# Side-chain swaps in a minibinder against an EVE domain-containing protein

The target, an EVE domain-containing protein: MSYWLVKSEPSVWSWDQQVAKGSKGEAWTGVRNYTARQNLVAMKKGELAFYYHSNEGKEIVGIAEIIKEAYPDPTDKTGKFVCVDIKAHKPFKTPVTLAAIKVDPKLAEMALVKQSRLSVQPVTPEEWKHICKLGGV

The starting design, a 65-residue minibinder: PPPEEPPISPEKYPAMMATMKIRFKETMAEARKAIEAGTGMTLDDVEIMVGMMIDNVRNEYADKQ

Folding the sequences together gives this model.
């Protein structure tokens, strides 16, 4: 089982908007980074991902669940990129900020810290457990 | 909906391109070895490898947020 993190600008697609989609979820479209693409390809149905608000938020606000494995992204005319479907799974009781993550020695190697351009990234089981504790889940 | 990518300051371009030259040679050597080993590597596979290399180099040189 693998753990993930996905980034979204809250002014474009917020956690609350994701929650409002309910169990049907939403296609996670628009990924155009090849490393992020390969991470989407690796996702399995039922796996979990932190939902990270970028730019204005800079914090993890909840956990999403992968409900459909990778398929061609309908917004991509080239046919080269893929999307998955996700649904909101569980909100954090306390958002976990990027600032807090950057100063935490247990999270120093996290892709969120080291790969700022990567919008879909793996999270180790140890990182997952620690961040869930910080977020009260 | 991925966020906008951080910019890369123009003064970093010469170093970034020097890194890119090295990483491109490494990537093409890897692709060649896979083709010679009969792995069934496709043109799409090579495109993915090169795209990942480019994205990784850009991330190394991205300005701080």
């Amino acid at each position: 089982m693998s753990y993930w993190l996905v980034k979204s600008e809250p002014s474009v697609w917020s956690w609350d908007q994701q929650v409002a989609k309910g169990s049907k979820g939403e296609a996670w479209t628009g990924v155009r980074n090849y490393t992020a693409r390969q991470n989407l390809v690796a996702m399995k149905k039922g796996e979990l991902a932190f939902y990270y608000h970028s730019n204005e938020g800079k914090e993890i606000v909840g956990i999403a669940e992968i409900i459909k494995e990778a398929y061609p992204d309908p917004t991509d005319k080239t046919g080269k990129f893929v999307c998955v479907d996700i649904k909101a799974h569980k909100p954090f009781k306390t958002p976990v900020t990027l600032a807090a993550i950057k100063v935490d020695p247990k999270l120093a190697e996290m892709a969120l810290v080291k790969q700022s351009r990567l919008s879909v990234q793996p999270v180790t089981p140890e990182e997952w457990k620690h961040i869930c504790k910080l977020g009260g889940v | 909906p991925p966020p906008e990518e951080p910019p890369i300051s123009p003064e970093k371009y010469p170093a970034m391109m020097a890194t890119m030259k090295i990483r491109f040679k490494e990537t093409m050597a890897e692709a060649r070895k896979a083709i010679e080993a009969g792995t069934g590597m496709t043109l799409d596979d090579v495109e993915i490898m090169v795209g990942m290399m480019i994205d990784n180099v850009r991330n190394e040189y991205a300005d701080k947020q």

The site on the target combined helix, strand and loop. Y34, T35, R37 and Q38 formed one helical patch, and L98 and K102 another. Strands contributed K7, S8, Y52 and K58, while loops supplied E9, V12, T29 through N33, S54, N55, K80 and Q115 through S119.

Nothing here was measured at the bench: every structure was computed, and every outcome was judged from the predicted interface. Each variant was built on the best design so far and compared with it.

## The binder's N-terminal loop and second helix

The starting design had no reliable placement on the target, so its residues had no assignable contacts. The first variant paired P1W with E5Q in the binder's N-terminal loop. It underperformed in silico and was dropped. Its position was also uncertain, leaving no structural explanation.

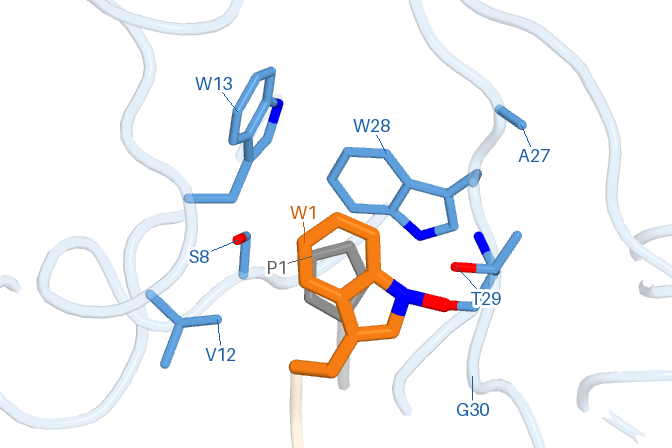
P1W near target S8, V12 and W13, with the old side chain gray, the new one orange and the target's residues blue. Here and below, any dashes link polar atoms that lie close in one sampled model; only those that persist from model to model count as bonds in the text.

P2N replaced the next proline, likewise without a known partner, with a small polar residue. The swap was predicted to make no real difference, and the binder's placement remained unresolved.

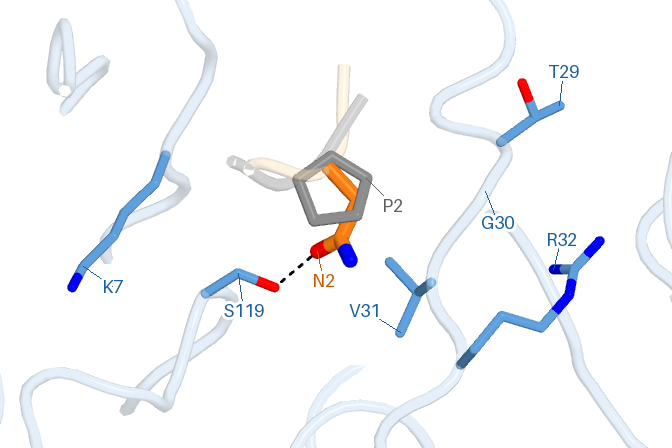
P2N beside target G30, V31 and R32.

E5W put an indole in the same loop, while D55E lengthened an acid on the binder's second helix. Neither original residue had a defined contact. This variant performed about like the start in silico, again without a dependable binding mode.

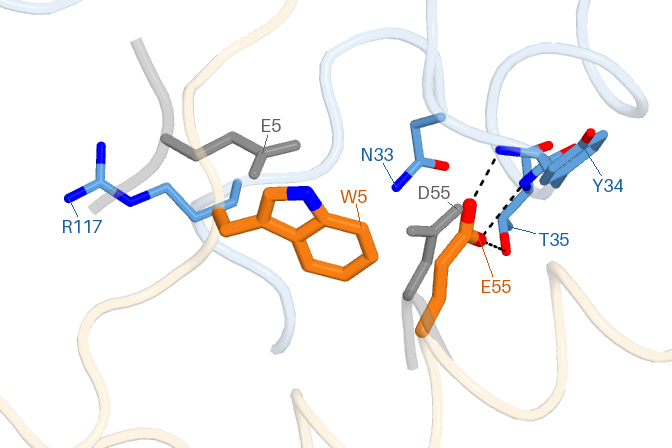
D55E and E5W with target N33, Y34, T35 and R117.

E5T came with A62N, in the binder's C-terminal loop, at two positions still lacking known partners. Predicted binding hardly moved. The two small polar side chains did not settle the complex, and the start remained the best design so far.

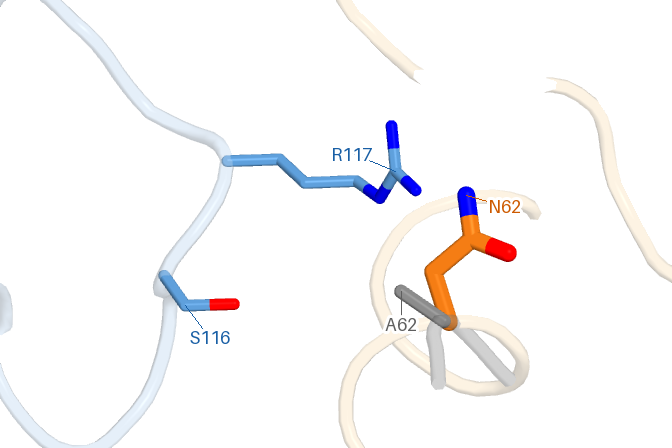
A62N near target S116 and R117.

R58L exchanged an arginine on the second helix, also without assigned contacts, for a neutral, hydrophobic residue. It was predicted to strengthen binding greatly and was carried forward. The binder now took up a well-defined position, with its L58 against target R117. An arginine facing that arginine could have been repelled, so either the lost charge or the new packing might have been responsible.

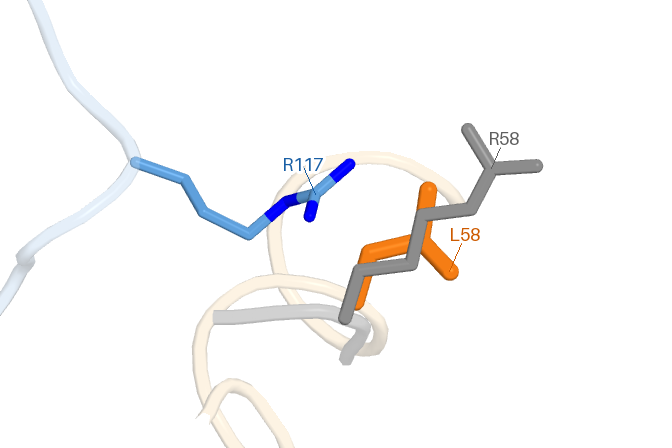
R58L beside target R117.

L58D then replaced that leucine, resting on target R117, with a short acid. The change was predicted to be harmless but no help, and leucine stayed. The aspartate also lay against R117. Since two such different residues served about equally well, the earlier gain probably came from removing the binder's arginine, with its length and positive charge, more than from anything particular to leucine.

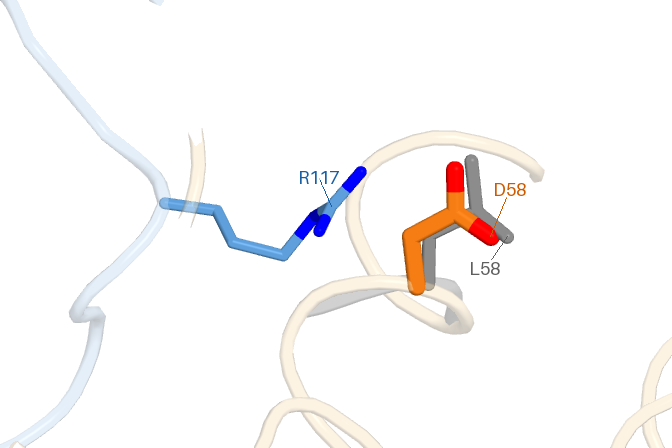
L58D beside target R117.

## Contacts around target E9, Y34 and R117

E4R and D63E were made together, one in each terminal loop of the binder. E4 had only grazed target E9, and D63 had been similarly marginal at target S116. The pair outperformed the best design so far in silico, and both swaps were kept.

The binder's R4 lay against target E9, hydrogen-bonded to it through the backbone and formed salt bridges with target E9 and E56. Its E63 made a backbone hydrogen bond to target S116. Turning an acid into a base beside target acids was an attractive explanation, although neither swap was tested alone.

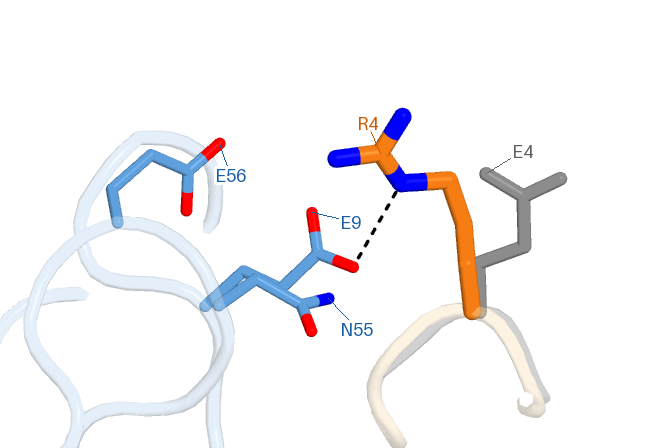
E4R with target E9, N55 and E56.

The next variant combined P6Y and D55T. The binder's P6 had sat against target S116 and R117, with a backbone hydrogen bond to R117. Its D55 had touched target N33 and hydrogen-bonded to the backbone of target Y34. A large weakening of binding was predicted, and the variant was discarded.

The binder could no longer be placed with confidence. Tyrosine may have been too bulky for the proline's place, or the loop may have needed proline's rigidity. Equally, a shorter, uncharged threonine may have failed to reach the target backbone. The two effects could not be separated.

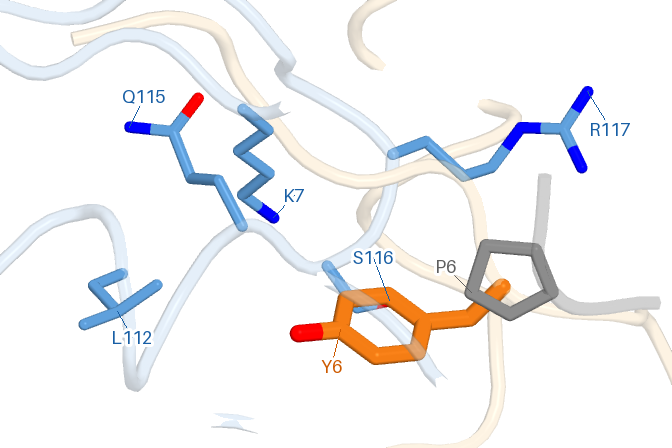
P6Y near target Q115, S116 and R117, with the variant laid onto the earlier design's pose.

M52L altered a methionine on the second helix that lay across target Y34, T35 and Q38. This conservative swap was predicted to be harmful, so methionine stayed. Leucine kept Y34 and T35 but no longer reached Q38.

Nearby contacts shifted too. The binder's D55 gained packing with target Y34 and a hydrogen bond to the backbone of target T35, but its N56 lost the hydrogen bond to T35 and its N59 stopped packing against target R117. Methionine's long, unbranched chain probably fitted this surface in a way that the branched leucine could not.

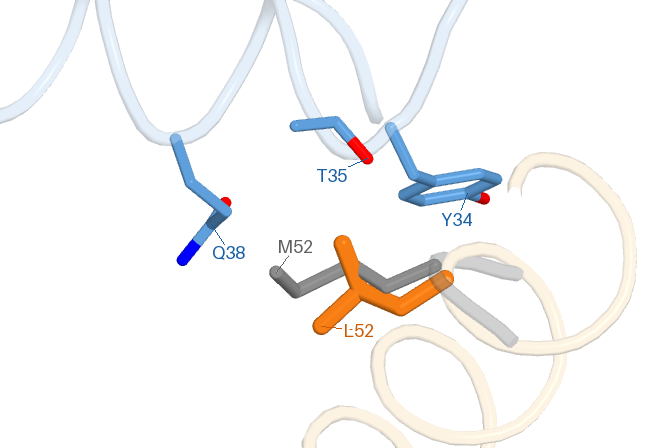
M52L against target Y34, T35 and Q38.

E63W put a large aromatic group where the binder's glutamate had made only a backbone hydrogen bond to target S116. It was predicted to be neutral and was not adopted. Tryptophan retained that bond and added nothing, suggesting that the main chain mattered more than the side chain here. That also hinted, without proving it, that E4R had been the more useful partner of D63E.

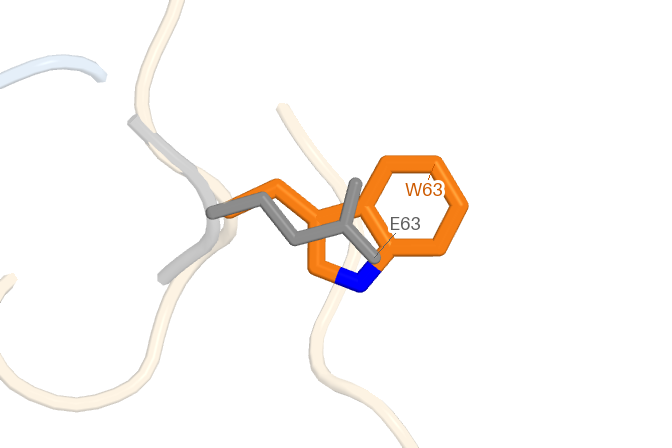
E63W, with no target residue close enough to be drawn.

P3K and E5D returned to the binder's N-terminal loop. P3 had nestled against target K7, E9 and S54, while E5 had packed and formed a salt bridge with target R117. In silico the variant was level with the best design so far, which stood.

The shorter D5 preserved both interactions with R117, and K3 traded the proline's packing for a backbone hydrogen bond to target E9. The binder also lost packing of P1 on target V12, P2 on target V31 and R4 on target E9. This end of the loop apparently could rearrange at little net cost.

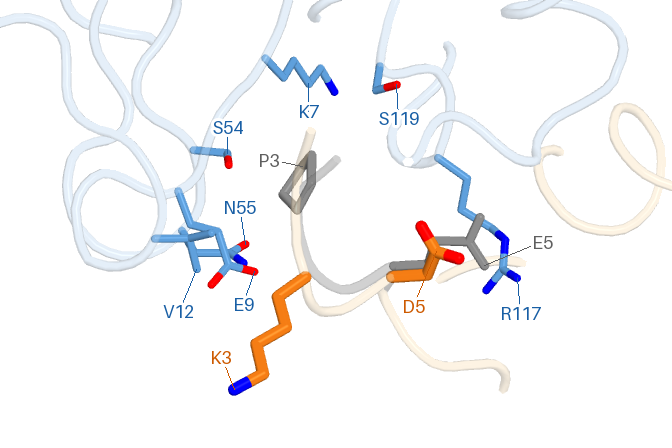
P3K and E5D with target K7, E9, S54 and R117.

N59D changed an amide to an acid of nearly the same shape on the second helix. The binder's N59 had touched target Q115 and R117 and hydrogen-bonded to the backbone of target S116 and R117. The swap was predicted to strengthen binding and joined the design.

Aspartate made the same contacts, so these alone did not explain the gain. A carboxylate may have been a stronger acceptor for the backbone NH groups, and its charge probably suited the neighborhood of R117, even without a salt bridge.

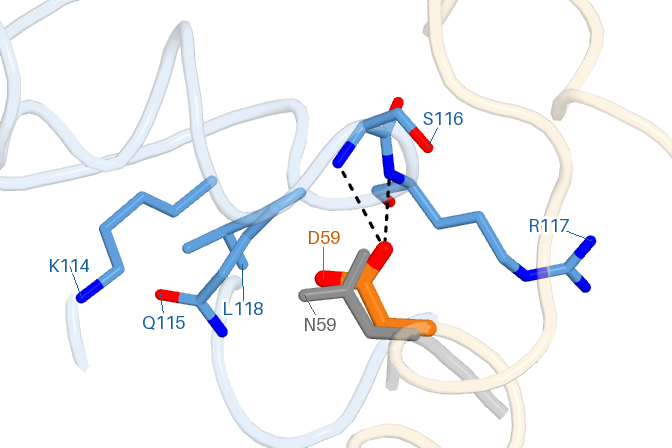
N59D beside target Q115, S116 and R117.

P3R was paired with R4K. The binder's P3 still rested on target K7, E9 and S54, and its R4 engaged target E9 through packing, a backbone hydrogen bond and a salt bridge. No appreciable change in binding was predicted, and neither swap was retained.

The new R3 packed against target K7, E9 and S119 and hydrogen-bonded to the backbone of target S116, but brought its charge close to that of K7. K4 kept the other E9 contacts and added a backbone hydrogen bond to target N55, while losing the salt bridge. The binder's P1 and P2 slipped off target V12 and G30, respectively. Gains and losses may have cancelled, and the salt bridge at position 4 was evidently dispensable in this combination.

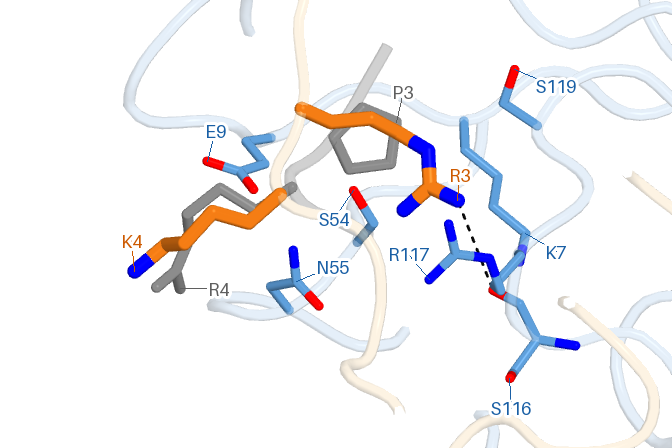
P3R and R4K with target K7, E9, N55 and S116.

I48L moved the branch point of a second-helix side chain that lay against target Y34 and Q38. The leucine variant underperformed in silico and was set aside. It touched the same residues, but the binder's neighboring E47 lost its hydrogen bond to Y34. Isoleucine's shape may have helped hold the tyrosine and glutamate in register.

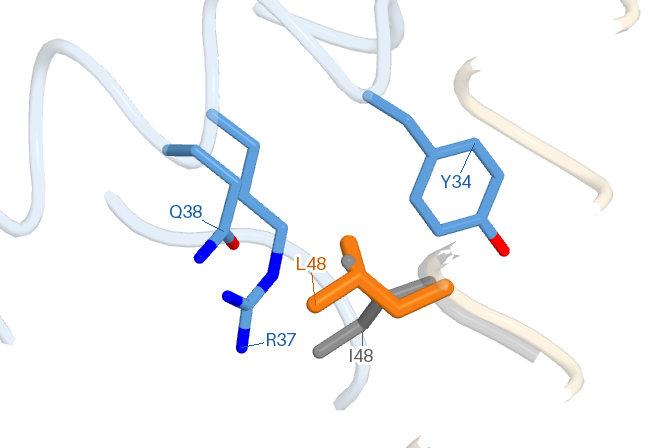
I48L against target Y34 and Q38.

## The two ends of the interface

E5P and K64E each removed a charge from a terminal loop, with K64E also adding the opposite one. The binder's E5 had packed and paired with target R117, whereas its K64 had only brushed target K114 and S116. Together the swaps were predicted to weaken binding, and the variant was dropped.

P5 still touched R117 but could not form the salt bridge. E64 gained salt bridges with target K58 and K102 and packed against target L98, and the binder's P1 gained a backbone hydrogen bond to target S8. Losing the acid at position 5, or stiffening the backbone there, may have outweighed these additions.

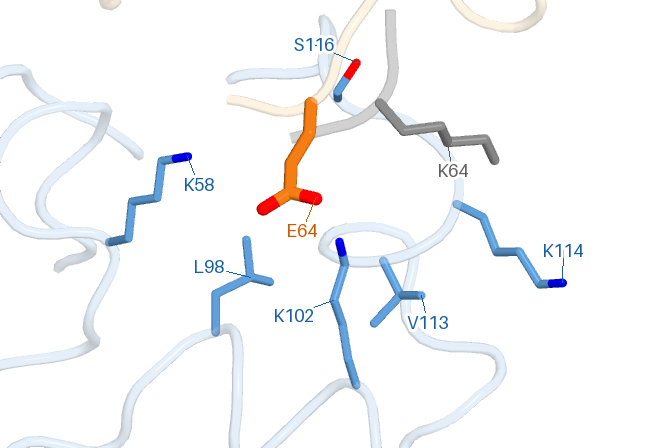
K64E with target K58, L98 and K102.

P2I came with D44E. The binder's P2 had lain against target G30 and V31, and D44, on the second helix, had formed a salt bridge with target K80. The combination was predicted to be harmful and was not kept.

Isoleucine preserved the proline's contacts, but E44 left K80 and made only glancing contact with target R37. The binder lost the hydrogen bond from E47 to target Y34 and the packing of P1 on target V12. In exchange, its P3 reached target S119 and its R4 made a backbone hydrogen bond to target N55. The longer acid's failure to pair with K80 was a plausible cause, though P2I could have contributed.

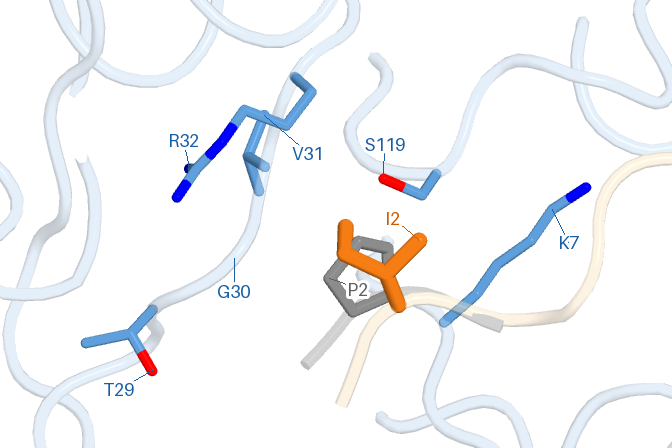
P2I beside target G30 and V31.

K64E was tried again, now with Q65E. The binder's K64 had been at the fringe of target K114 and S116, and its Q65 had made a backbone hydrogen bond to target K102. This pairing was predicted to be helpful, and both swaps were carried forward.

E64 formed a salt bridge with target K102. E65 kept the backbone bond to K102, settled against target Y52, K58 and L98, and hydrogen-bonded to Y52 and the backbone of target N55. The binder's R4 also gained a backbone hydrogen bond to N55. An acidic tail probably complemented this lysine-bearing patch. K64E had now appeared in both a poorer and a better variant, but never alone, so its own contribution remained uncertain.

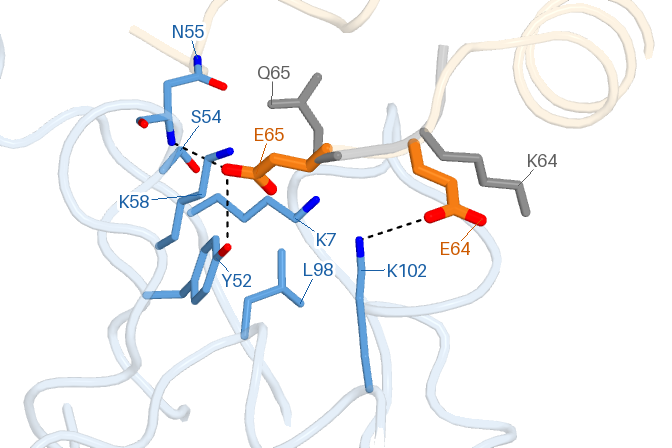
Q65E and K64E with target Y52, N55, K58, L98 and K102.

N56Q and E64N changed the binder's N56, which hydrogen-bonded to target T35, and its E64, which paired with target K102. The variant underperformed in silico and was rejected. The longer Q56 scarcely met T35, and the neutral N64 only skimmed target K102 and S116. Each swap had cost a specific polar interaction, and either or both could have explained the decline.

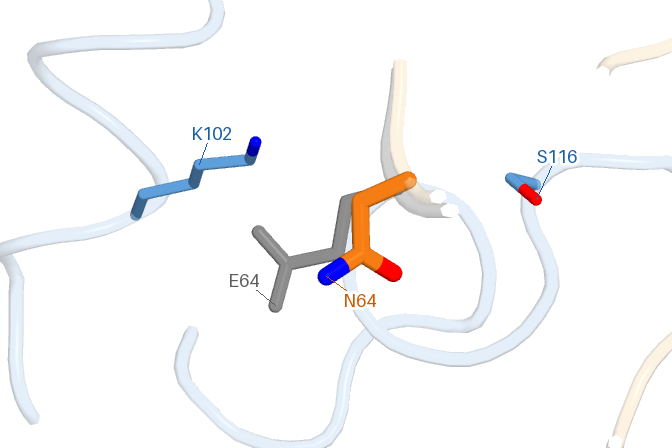
E64N near target K102 and S116.

## The whole interface

The best design overall carried E4R, R58L, N59D, D63E, K64E and Q65E. It far outperformed the start in silico, and its interface was predicted with confidence.

Its sequence: PPPREPPISPEKYPAMMATMKIRFKETMAEARKAIEAGTGMTLDDVEIMVGMMIDNVLDEYAEEE

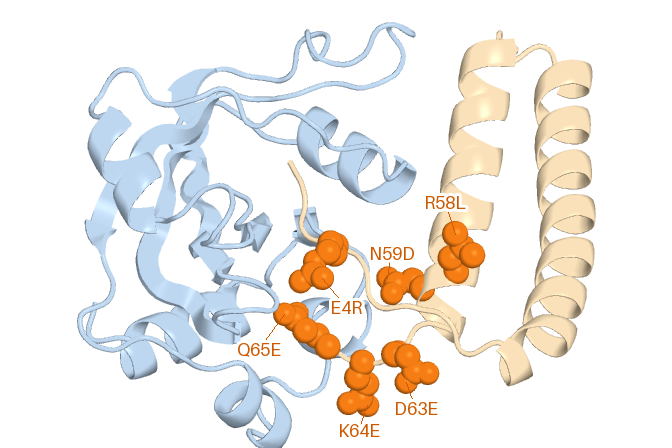
The final complex, with the target pale blue, the binder pale orange and the side chains that differ from the start as orange spheres.

The predictions favored, above all, a binder that accommodated target R117. Binder position 58 took leucine or aspartate, and arginine was the residue to avoid. Position 59 did better with aspartate than asparagine. An acid at position 5 and proline at position 6 completed these contacts, and both looked worth keeping, although the poorer variants there also carried second swaps.

Against target Y34, T35 and Q38, the predictions favored exact shape: the binder's I48 and M52 each did better than leucine. Short polar residues at binder positions 44, 55 and 56 reached target K80, the Y34 backbone and T35, respectively. Paired swaps argued tentatively against lengthening D44 or N56, or replacing D55 with threonine.

At the ends, the predictions favored matching the local charge, with a basic residue at binder position 4 near target E9 and glutamates at 64 and 65 near target K58 and K102. Binder positions 3 and 63 appeared more permissive, and extra bulk at either brought no predicted gain.